Designing a minibinder against a bacterial plasmid stabilisation system protein

The surface that this binder covers is made mainly of two helices, with a strand near the start of the chain at one edge. It mixes hydrophobic side chains with charged and polar ones, and it belongs to a plasmid stabilisation system protein from bacteria.

Target sequence: MTLPQLEHPEAVAEFDAAVHWYEEQEPGVGLALIDRAQRARHDIADWPSAAPPFTTAGDGTVIRSRAVHGYPYRIVYAVEREAILILAYAHDRREPGYWLHRLND

The binder has 93 residues and faces the target with its first two helices and a loop near its C-terminus.

Starting design: NESKDINIEKTTRLIVKVLILRQAKKFGKKVKDLTEEDIEKAREKSRKEAVKAIKEYFKEYGVDLSDEQAEELFNITFDALIENPEEAKDLKN

The two are predicted to dock like this:
Amino acid sequence: MTLPQLEHPEAVAEFDAAVHWYEEQEPGVGLALIDRAQRARHDIADWPSAAPPFTTAGDGTVIRSRAVHGYPYRIVYAVEREAILILAYAHDRREPGYWLHRLND
Amino acid sequence: NESKDINIEKTTRLIVKVLILRQAKKFGKKVKDLTEEDIEKAREKSRKEAVKAIKEYFKEYGVDLSDEQAEELFNITFDALIENPEEAKDLKN
Repeated sequence: MTLPQLEHPEAVAEFDAAVHWYEEQEPGVGLALIDRAQRARHDIADWPSAAPPFTTAGDGTVIRSRAVHGYPYRIVYAVEREAILILAYAHDRREPGYWLHRLND
Repeated sequence: NESKDINIEKTTRLIVKVLILRQAKKFGKKVKDLTEEDIEKAREKSRKEAVKAIKEYFKEYGVDLSDEQAEELFNITFDALIENPEEAKDLKN
């Protein structure tokens, strides 16, 4: 029914690092980030095209994003025919498009 | 679905990894340097919060794990991470 979500290894790594950073600031805050990101991933699974286009890559791929509520992060993703590609857990202060190379990996 | 199972496994590992690292920090040690006594104390200190977090996570997928099922998953995941401490290590940007 729902498309599988495939996470780029760099997206997995940066999310892991963010979770541990928040948990080091205060116990439980990293675990809460996991929960909020999961809720965002559920929304992406249920409504992959509901979010307006975030940008378009040079090859015409439409890139969408969904906020992780309560955290300065967005999940950056693309909807492909057979899968949803999770490209980044992008901090609001990161340079836009730093993840673009992940489309080609 | 295979994709859903992969996400469940990854998130469960992250939950347990967070708790292991918290306990190692309290001991002032790296995970690889935990003694057997440290490991059992870390497991005991983590059990309640891990079971709660795992059950809440599975509930978001419509799966109601029993306490026994969540604890079994916690112990399997905890053992796997302790046996392979490099997998518990944070990746840096």

All structures and changes in binding here are computed predictions, and none has been checked by measurement. Each variant makes one or two swaps in the running best, initially the starting design, and is compared with it. Target residues are always marked as such; all others are the binder's.

Problem: N7, in the first helix, only grazes target Q5 and E7. Is this binder improved by N7Y?

Solution: It appears not; predicted binding hardly changes, and N7 stays. The tyrosine packs against target E7 and R41 and hydrogen-bonds to the latter, but these added contacts bring no evident gain.

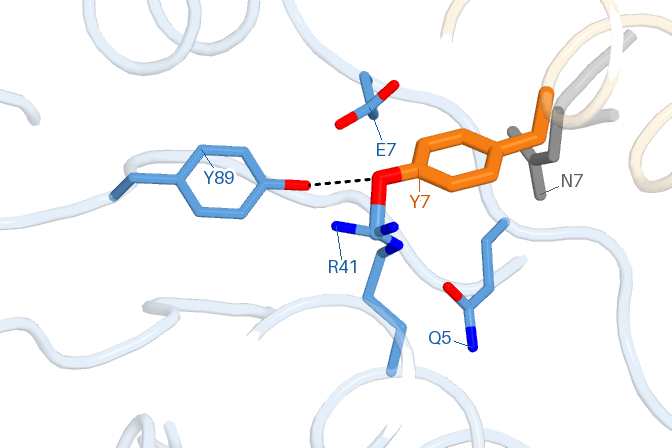
N7Y beside target Q5, E7, R41 and Y89, with the old side chain in gray, the new one in orange and target residues in blue. In every panel, a dashed line is a polar contact in that particular model; the text counts only contacts that most of the models share.

Problem: L21, in the first helix, rests against target H20. True or false: the L21I variant is predicted to bind less tightly than the running best.

Solution: False; predicted binding is roughly equal, and the swap is not kept. Isoleucine only brushes target H20, which suggests that close packing from this position matters little.

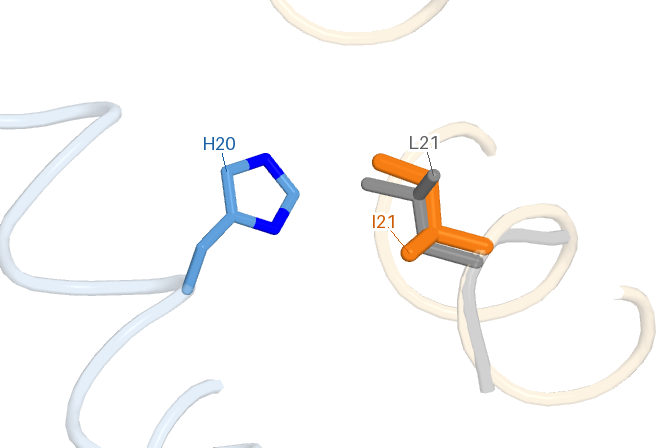
L21I beside target H20.

Problem: In the first helix, S3 packs against target P4 and hydrogen-bonds to the backbone of target Q5, while K25 just reaches target E24. Would ordering S3T with K25Y give me a better binder than I have now?

Solution: No, the prediction is a far worse binder, and both swaps are dropped. The variant cannot be placed reliably on the target, so there are no contacts to explain the loss, and neither swap can be blamed alone.

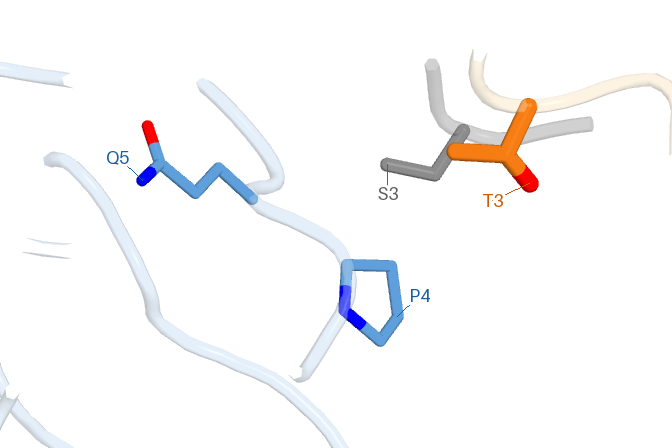
S3T beside target P4 and Q5.

Problem: L21 offers target H20 a purely hydrophobic side chain. Is this binder improved by L21K?

Solution: It appears not; modelled binding is about the same, so leucine stays. Lysine also lies against target H20, probably because the hydrocarbon part of its side chain can stand in for leucine.

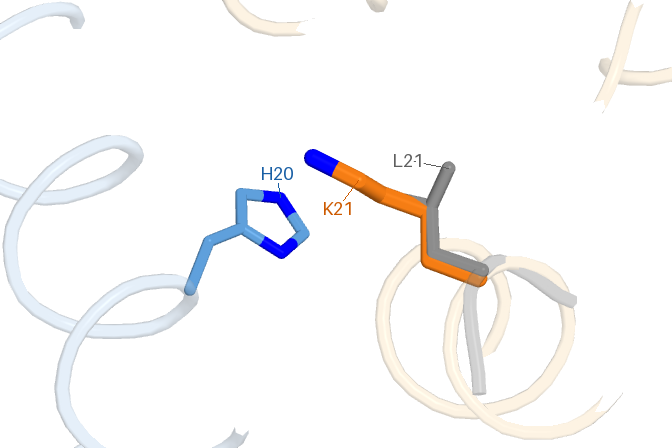
L21K beside target H20.

Problem: V18, in the first helix, sits against target E23 and L31. True or false: the V18F variant is predicted to bind less tightly than the running best.

Solution: True, it is predicted to bind far less tightly, and valine stays. No dependable model of the complex emerges. A likely reason is that a phenyl ring cannot fit the space that holds the small valine.

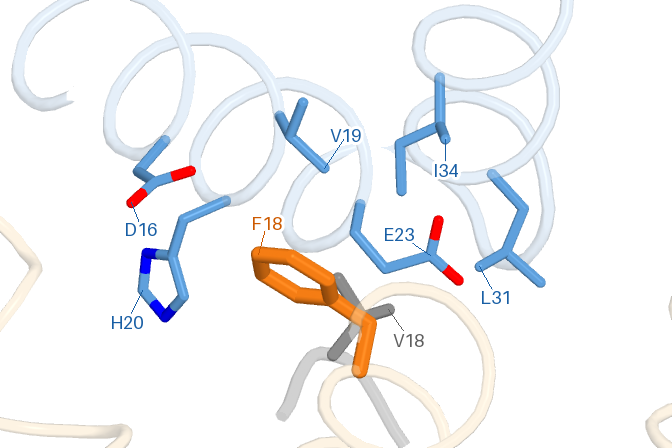
V18F among target D16, V19, H20, E23, L31 and I34.

Problem: T11, in the first helix, lightly touches target I34 and R41, and V18 meets target E23 and L31. Would ordering T11Y with V18Y give me a better binder?

Solution: No, a far worse one is expected, and neither swap is kept. How this variant would sit on the target is uncertain. Crowding at position 18 would agree with V18F, but the effect of T11Y cannot be separated out.

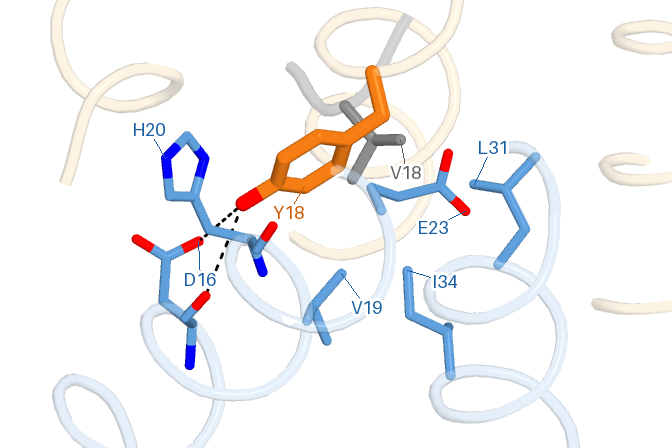
V18Y among target D16, V19, H20, E23, L31 and I34.

Problem: K17, in the first helix, forms a salt bridge with target D16. Is this binder improved by K17N?

Solution: It appears not; computed binding stays level, and K17 remains. Asparagine gives up the salt bridge and only skims target H20. The bridge may be worth little, as is common for charge pairs that water can reach.

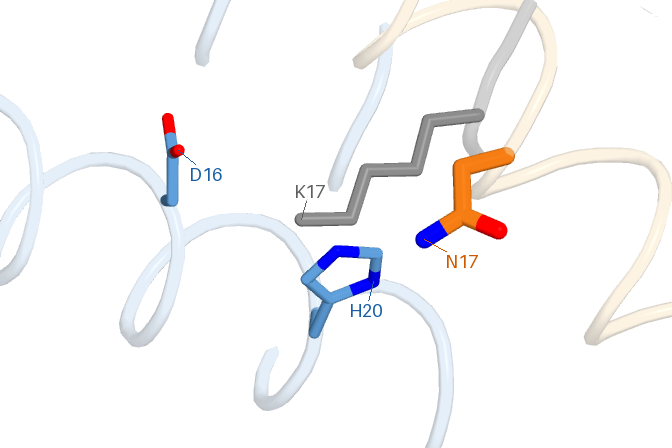
K17N beside target D16 and H20.

Problem: L19, in the first helix, makes only glancing contact with target L31. True or false: the L19Q variant is predicted to bind less tightly than the running best.

Solution: True, and the predicted loss is large, so leucine stays. The variant has no trustworthy bound structure. So slight a contact does not explain the loss; perhaps L19 supports the binder's own hydrophobic core, where polar glutamine would fit poorly.

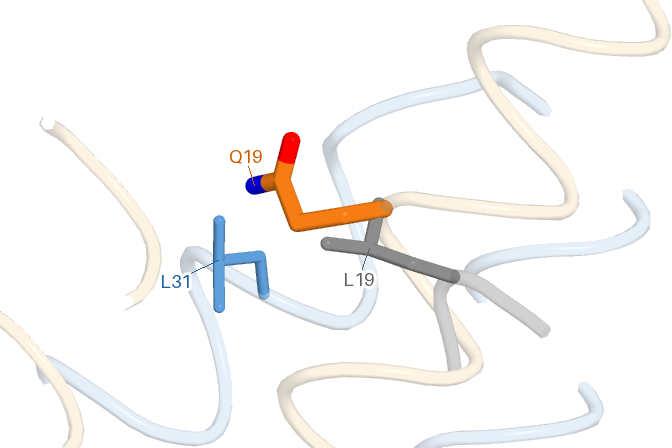
L19Q beside target L31.

Problem: K92, in the C-terminal loop, has no lasting contact with the target. Would ordering K92L give me a better binder?

Solution: No, an equivalent binder is predicted, and K92 stays. Leucine finds no steady partner either. Elsewhere K10 gains a salt bridge with target E7 and L14 loses its packing against target D16, with no apparent net effect.

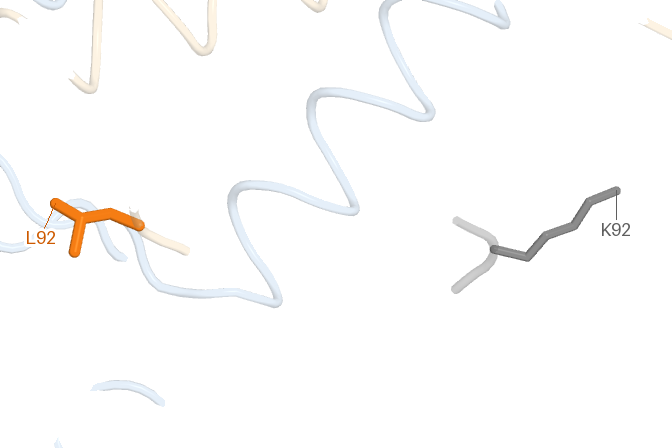
K92L, with the old binder laid onto the new pose and no target residue close enough to draw.

Problem: N7 lies at the fringe of target Q5 and E7. Is this binder improved by N7H?

Solution: It appears not; predicted binding is much the same, and the swap is set aside. Histidine packs against target E7 and R41, and E60 gains a backbone hydrogen bond with target H42. As with tyrosine, a ring reaches this patch without a clear benefit.

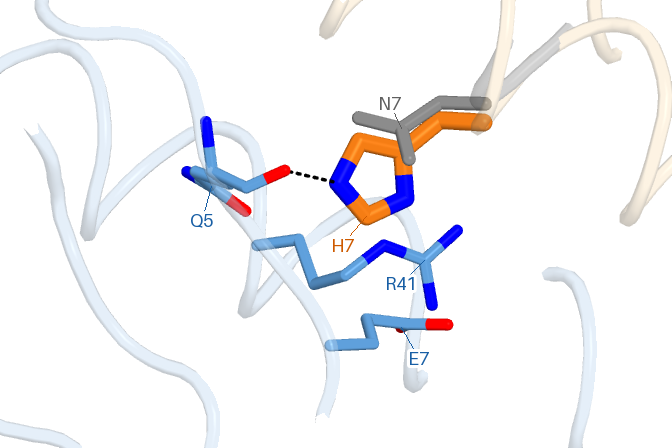
N7H beside target Q5, E7 and R41.

Problem: D90, in the C-terminal loop, lies close to target D16, which is also negatively charged. True or false: the D90P variant is predicted to bind less tightly than the running best.

Solution: False; it is predicted to bind far more tightly and becomes the running best. P90 and V18 both now pack against target H20, while L91 gains packing and a backbone hydrogen bond with target D16. Proline removes a likely repulsion, and its rigid ring probably holds the loop in a shape that suits the target helix.

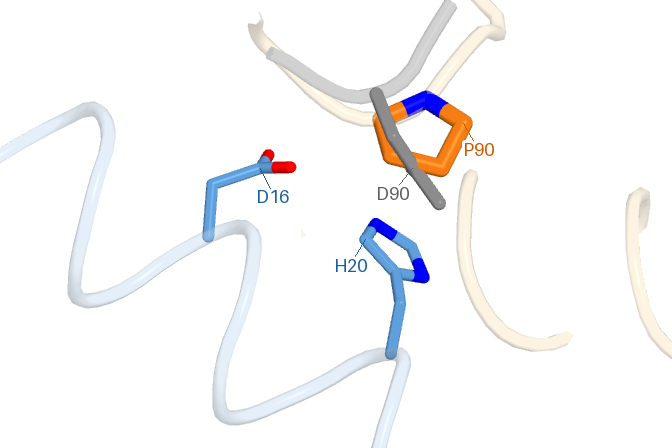
D90P beside target D16 and H20.

Problem: P90 now leans on target H20. Would ordering P90H give me a better binder than I have now?

Solution: No, a far worse binder is predicted, and proline stays. Histidine makes no stable contact, and L91 loses its backbone hydrogen bond with target D16. Since histidine also lacks a negative charge, proline's shape seems to matter beyond simply removing the acid.

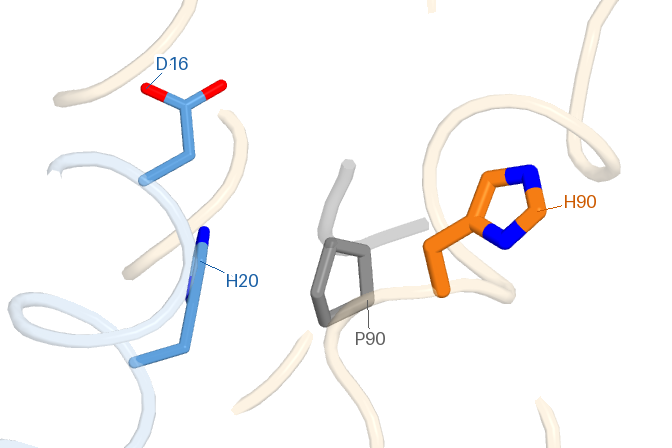
P90H beside target D16 and H20.

Problem: In the running best, S3 only brushes target L6, and L21 only brushes target H20. Is this binder improved by S3V with L21F?

Solution: It appears not; predicted binding worsens, and both are dropped. Phenylalanine packs against target H20, valine has no steady contact, and E49 ends up near the like charge of target E23. That repulsion or the loss of serine may contribute, but neither swap is tested alone.

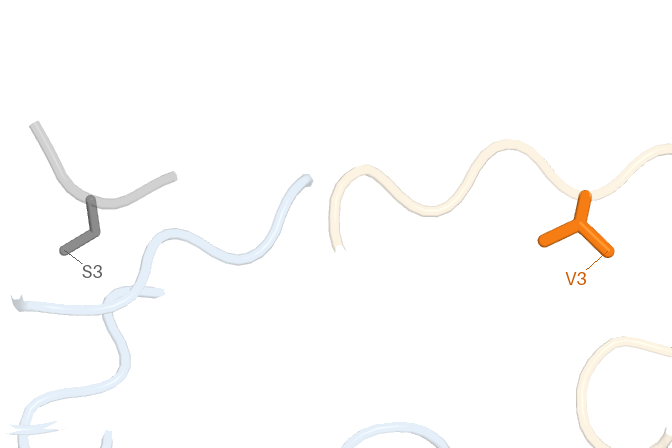
S3V, with the old binder laid onto the new pose and no target residue close enough to draw.

Problem: In the second helix, E56 has no regular partner on the target, and E60 forms a salt bridge with target R39. True or false: the variant with E56K and E60S is predicted to bind less tightly than the running best.

Solution: False; modelled binding is tighter, and both swaps join the running best. K56 packs against target D35 and forms a salt bridge with it, though it also nears the positive target R39. S60 hydrogen-bonds to target Q38 and H42, and Y61 gains packing against target H42. These contacts seem to outweigh the lost bridge, with the credit belonging to the pair.

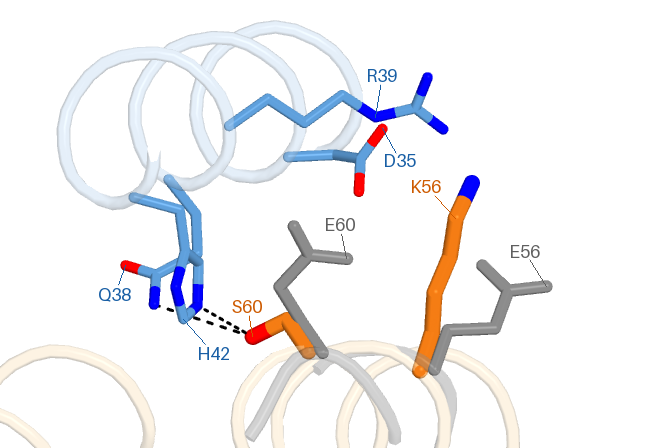
E56K and E60S beside target D35, Q38, R39 and H42.

Problem: In the first helix, L14 nestles against target F15, V19 and I34, and I15 also meets target I34. Would ordering L14I with I15L give me a better binder?

Solution: No, a far worse one is predicted, and neither swap is kept. I14 packs against target F15, D16 and V19 but loses target I34, while L15 only grazes target L31 and I34. V18 gains a backbone hydrogen bond with target H20, but K10 loses its salt bridge with target E7, and R22 and K56 lose packing against target P27 and D35, respectively. Leucine and isoleucine differ only in branching, so this patch appears sensitive to shape.

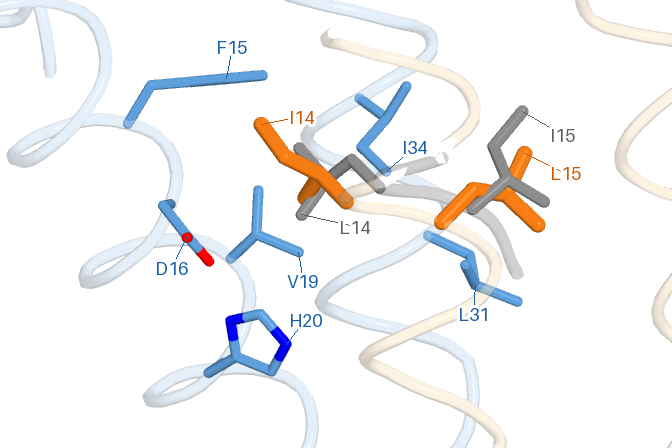
L14I and I15L among target F15, D16, V19, H20, L31 and I34.

Problem: K56 packs and forms a salt bridge with target D35, close to target R39. Is this binder improved by K56R?

Solution: It appears not; computed binding barely moves, and lysine stays. Arginine keeps the packing but shows neither the bridge nor the close approach to target R39, changes that may offset each other. V18 and Y61 also lose packing against target H20 and H42, respectively.

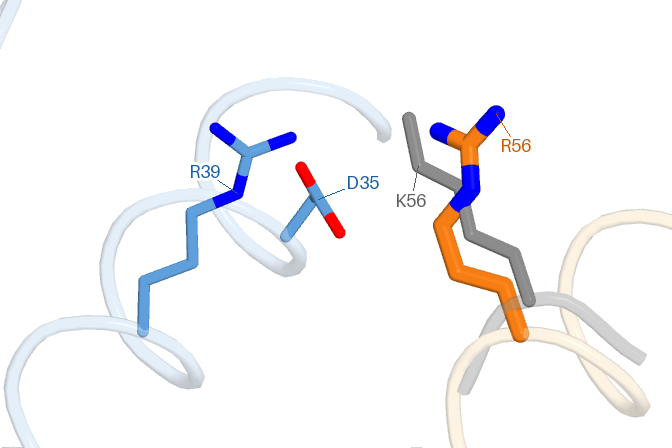
K56R beside target D35 and R39.

Problem: Y61, in the second helix, hydrogen-bonds to target Q38 and lies against target Q38 and H42. True or false: the Y61N variant is predicted to bind less tightly than the running best.

Solution: False; predicted binding is roughly equal, and tyrosine stays. Asparagine keeps the hydrogen bond to target Q38, while the ring's packing and a hydrogen bond from S60 to target H42 disappear. The ring therefore seems dispensable.

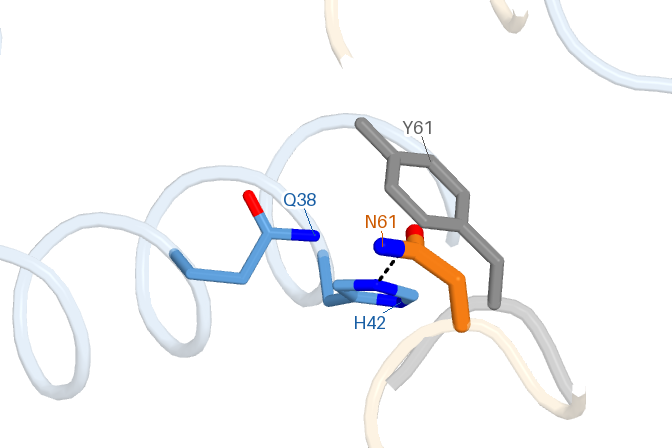
Y61N beside target Q38 and H42.

Problem: In the running best, N7 hydrogen-bonds to the backbone of target Q5. Would ordering N7M give me a better binder?

Solution: Yes, a better binder is predicted, and it becomes the running best. Methionine packs against target E7 and R41, and S3 regains target P4, although S60 and Y61 lose their contacts with target H42. Tyrosine and histidine reach the same pair as methionine without a gain, so a flexible chain may fit better than a ring. Those swaps are made in an earlier design, however, which limits the comparison.

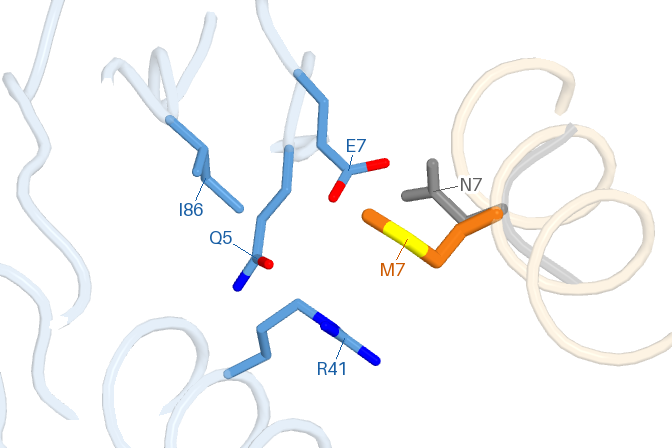
N7M beside target Q5, E7, R41 and I86.

The best design overall carries N7M, E56K, E60S and D90P. Its interface is modelled with confidence, and it is predicted to bind far better than the start.

Final design: NESKDIMIEKTTRLIVKVLILRQAKKFGKKVKDLTEEDIEKAREKSRKEAVKAIKKYFKSYGVDLSDEQAEELFNITFDALIENPEEAKPLKN

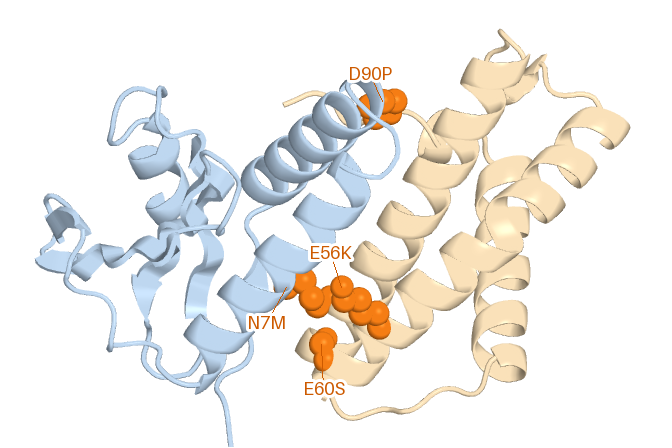
The whole final complex, with the target in pale blue, the binder in pale orange and the side chains that differ from the start as orange spheres.

The predictions favor closely fitted aliphatic side chains over target F15, V19, L31 and I34, here supplied by L14, I15 and V18. They argue against aromatic rings at position 18, against changing the branching at 14 and 15 together, and against glutamine at 19. Both variants that replace S3 also fare worse, though each carries a second swap.

Around that center, the predictions favor proline at 90, rather than aspartate or histidine, next to target D16 and H20, and flexible methionine at 7 against target E7 and R41. In the second helix they favor lysine at 56 together with a small hydrogen-bonding serine at 60, facing target D35 and Q38. Positions 17, 21, 61 and 92 tolerate the single swaps tried, and arginine serves about as well as lysine at 56. Across this surface, predicted binding seems to reward a good fit and compatible charges more than added contacts alone.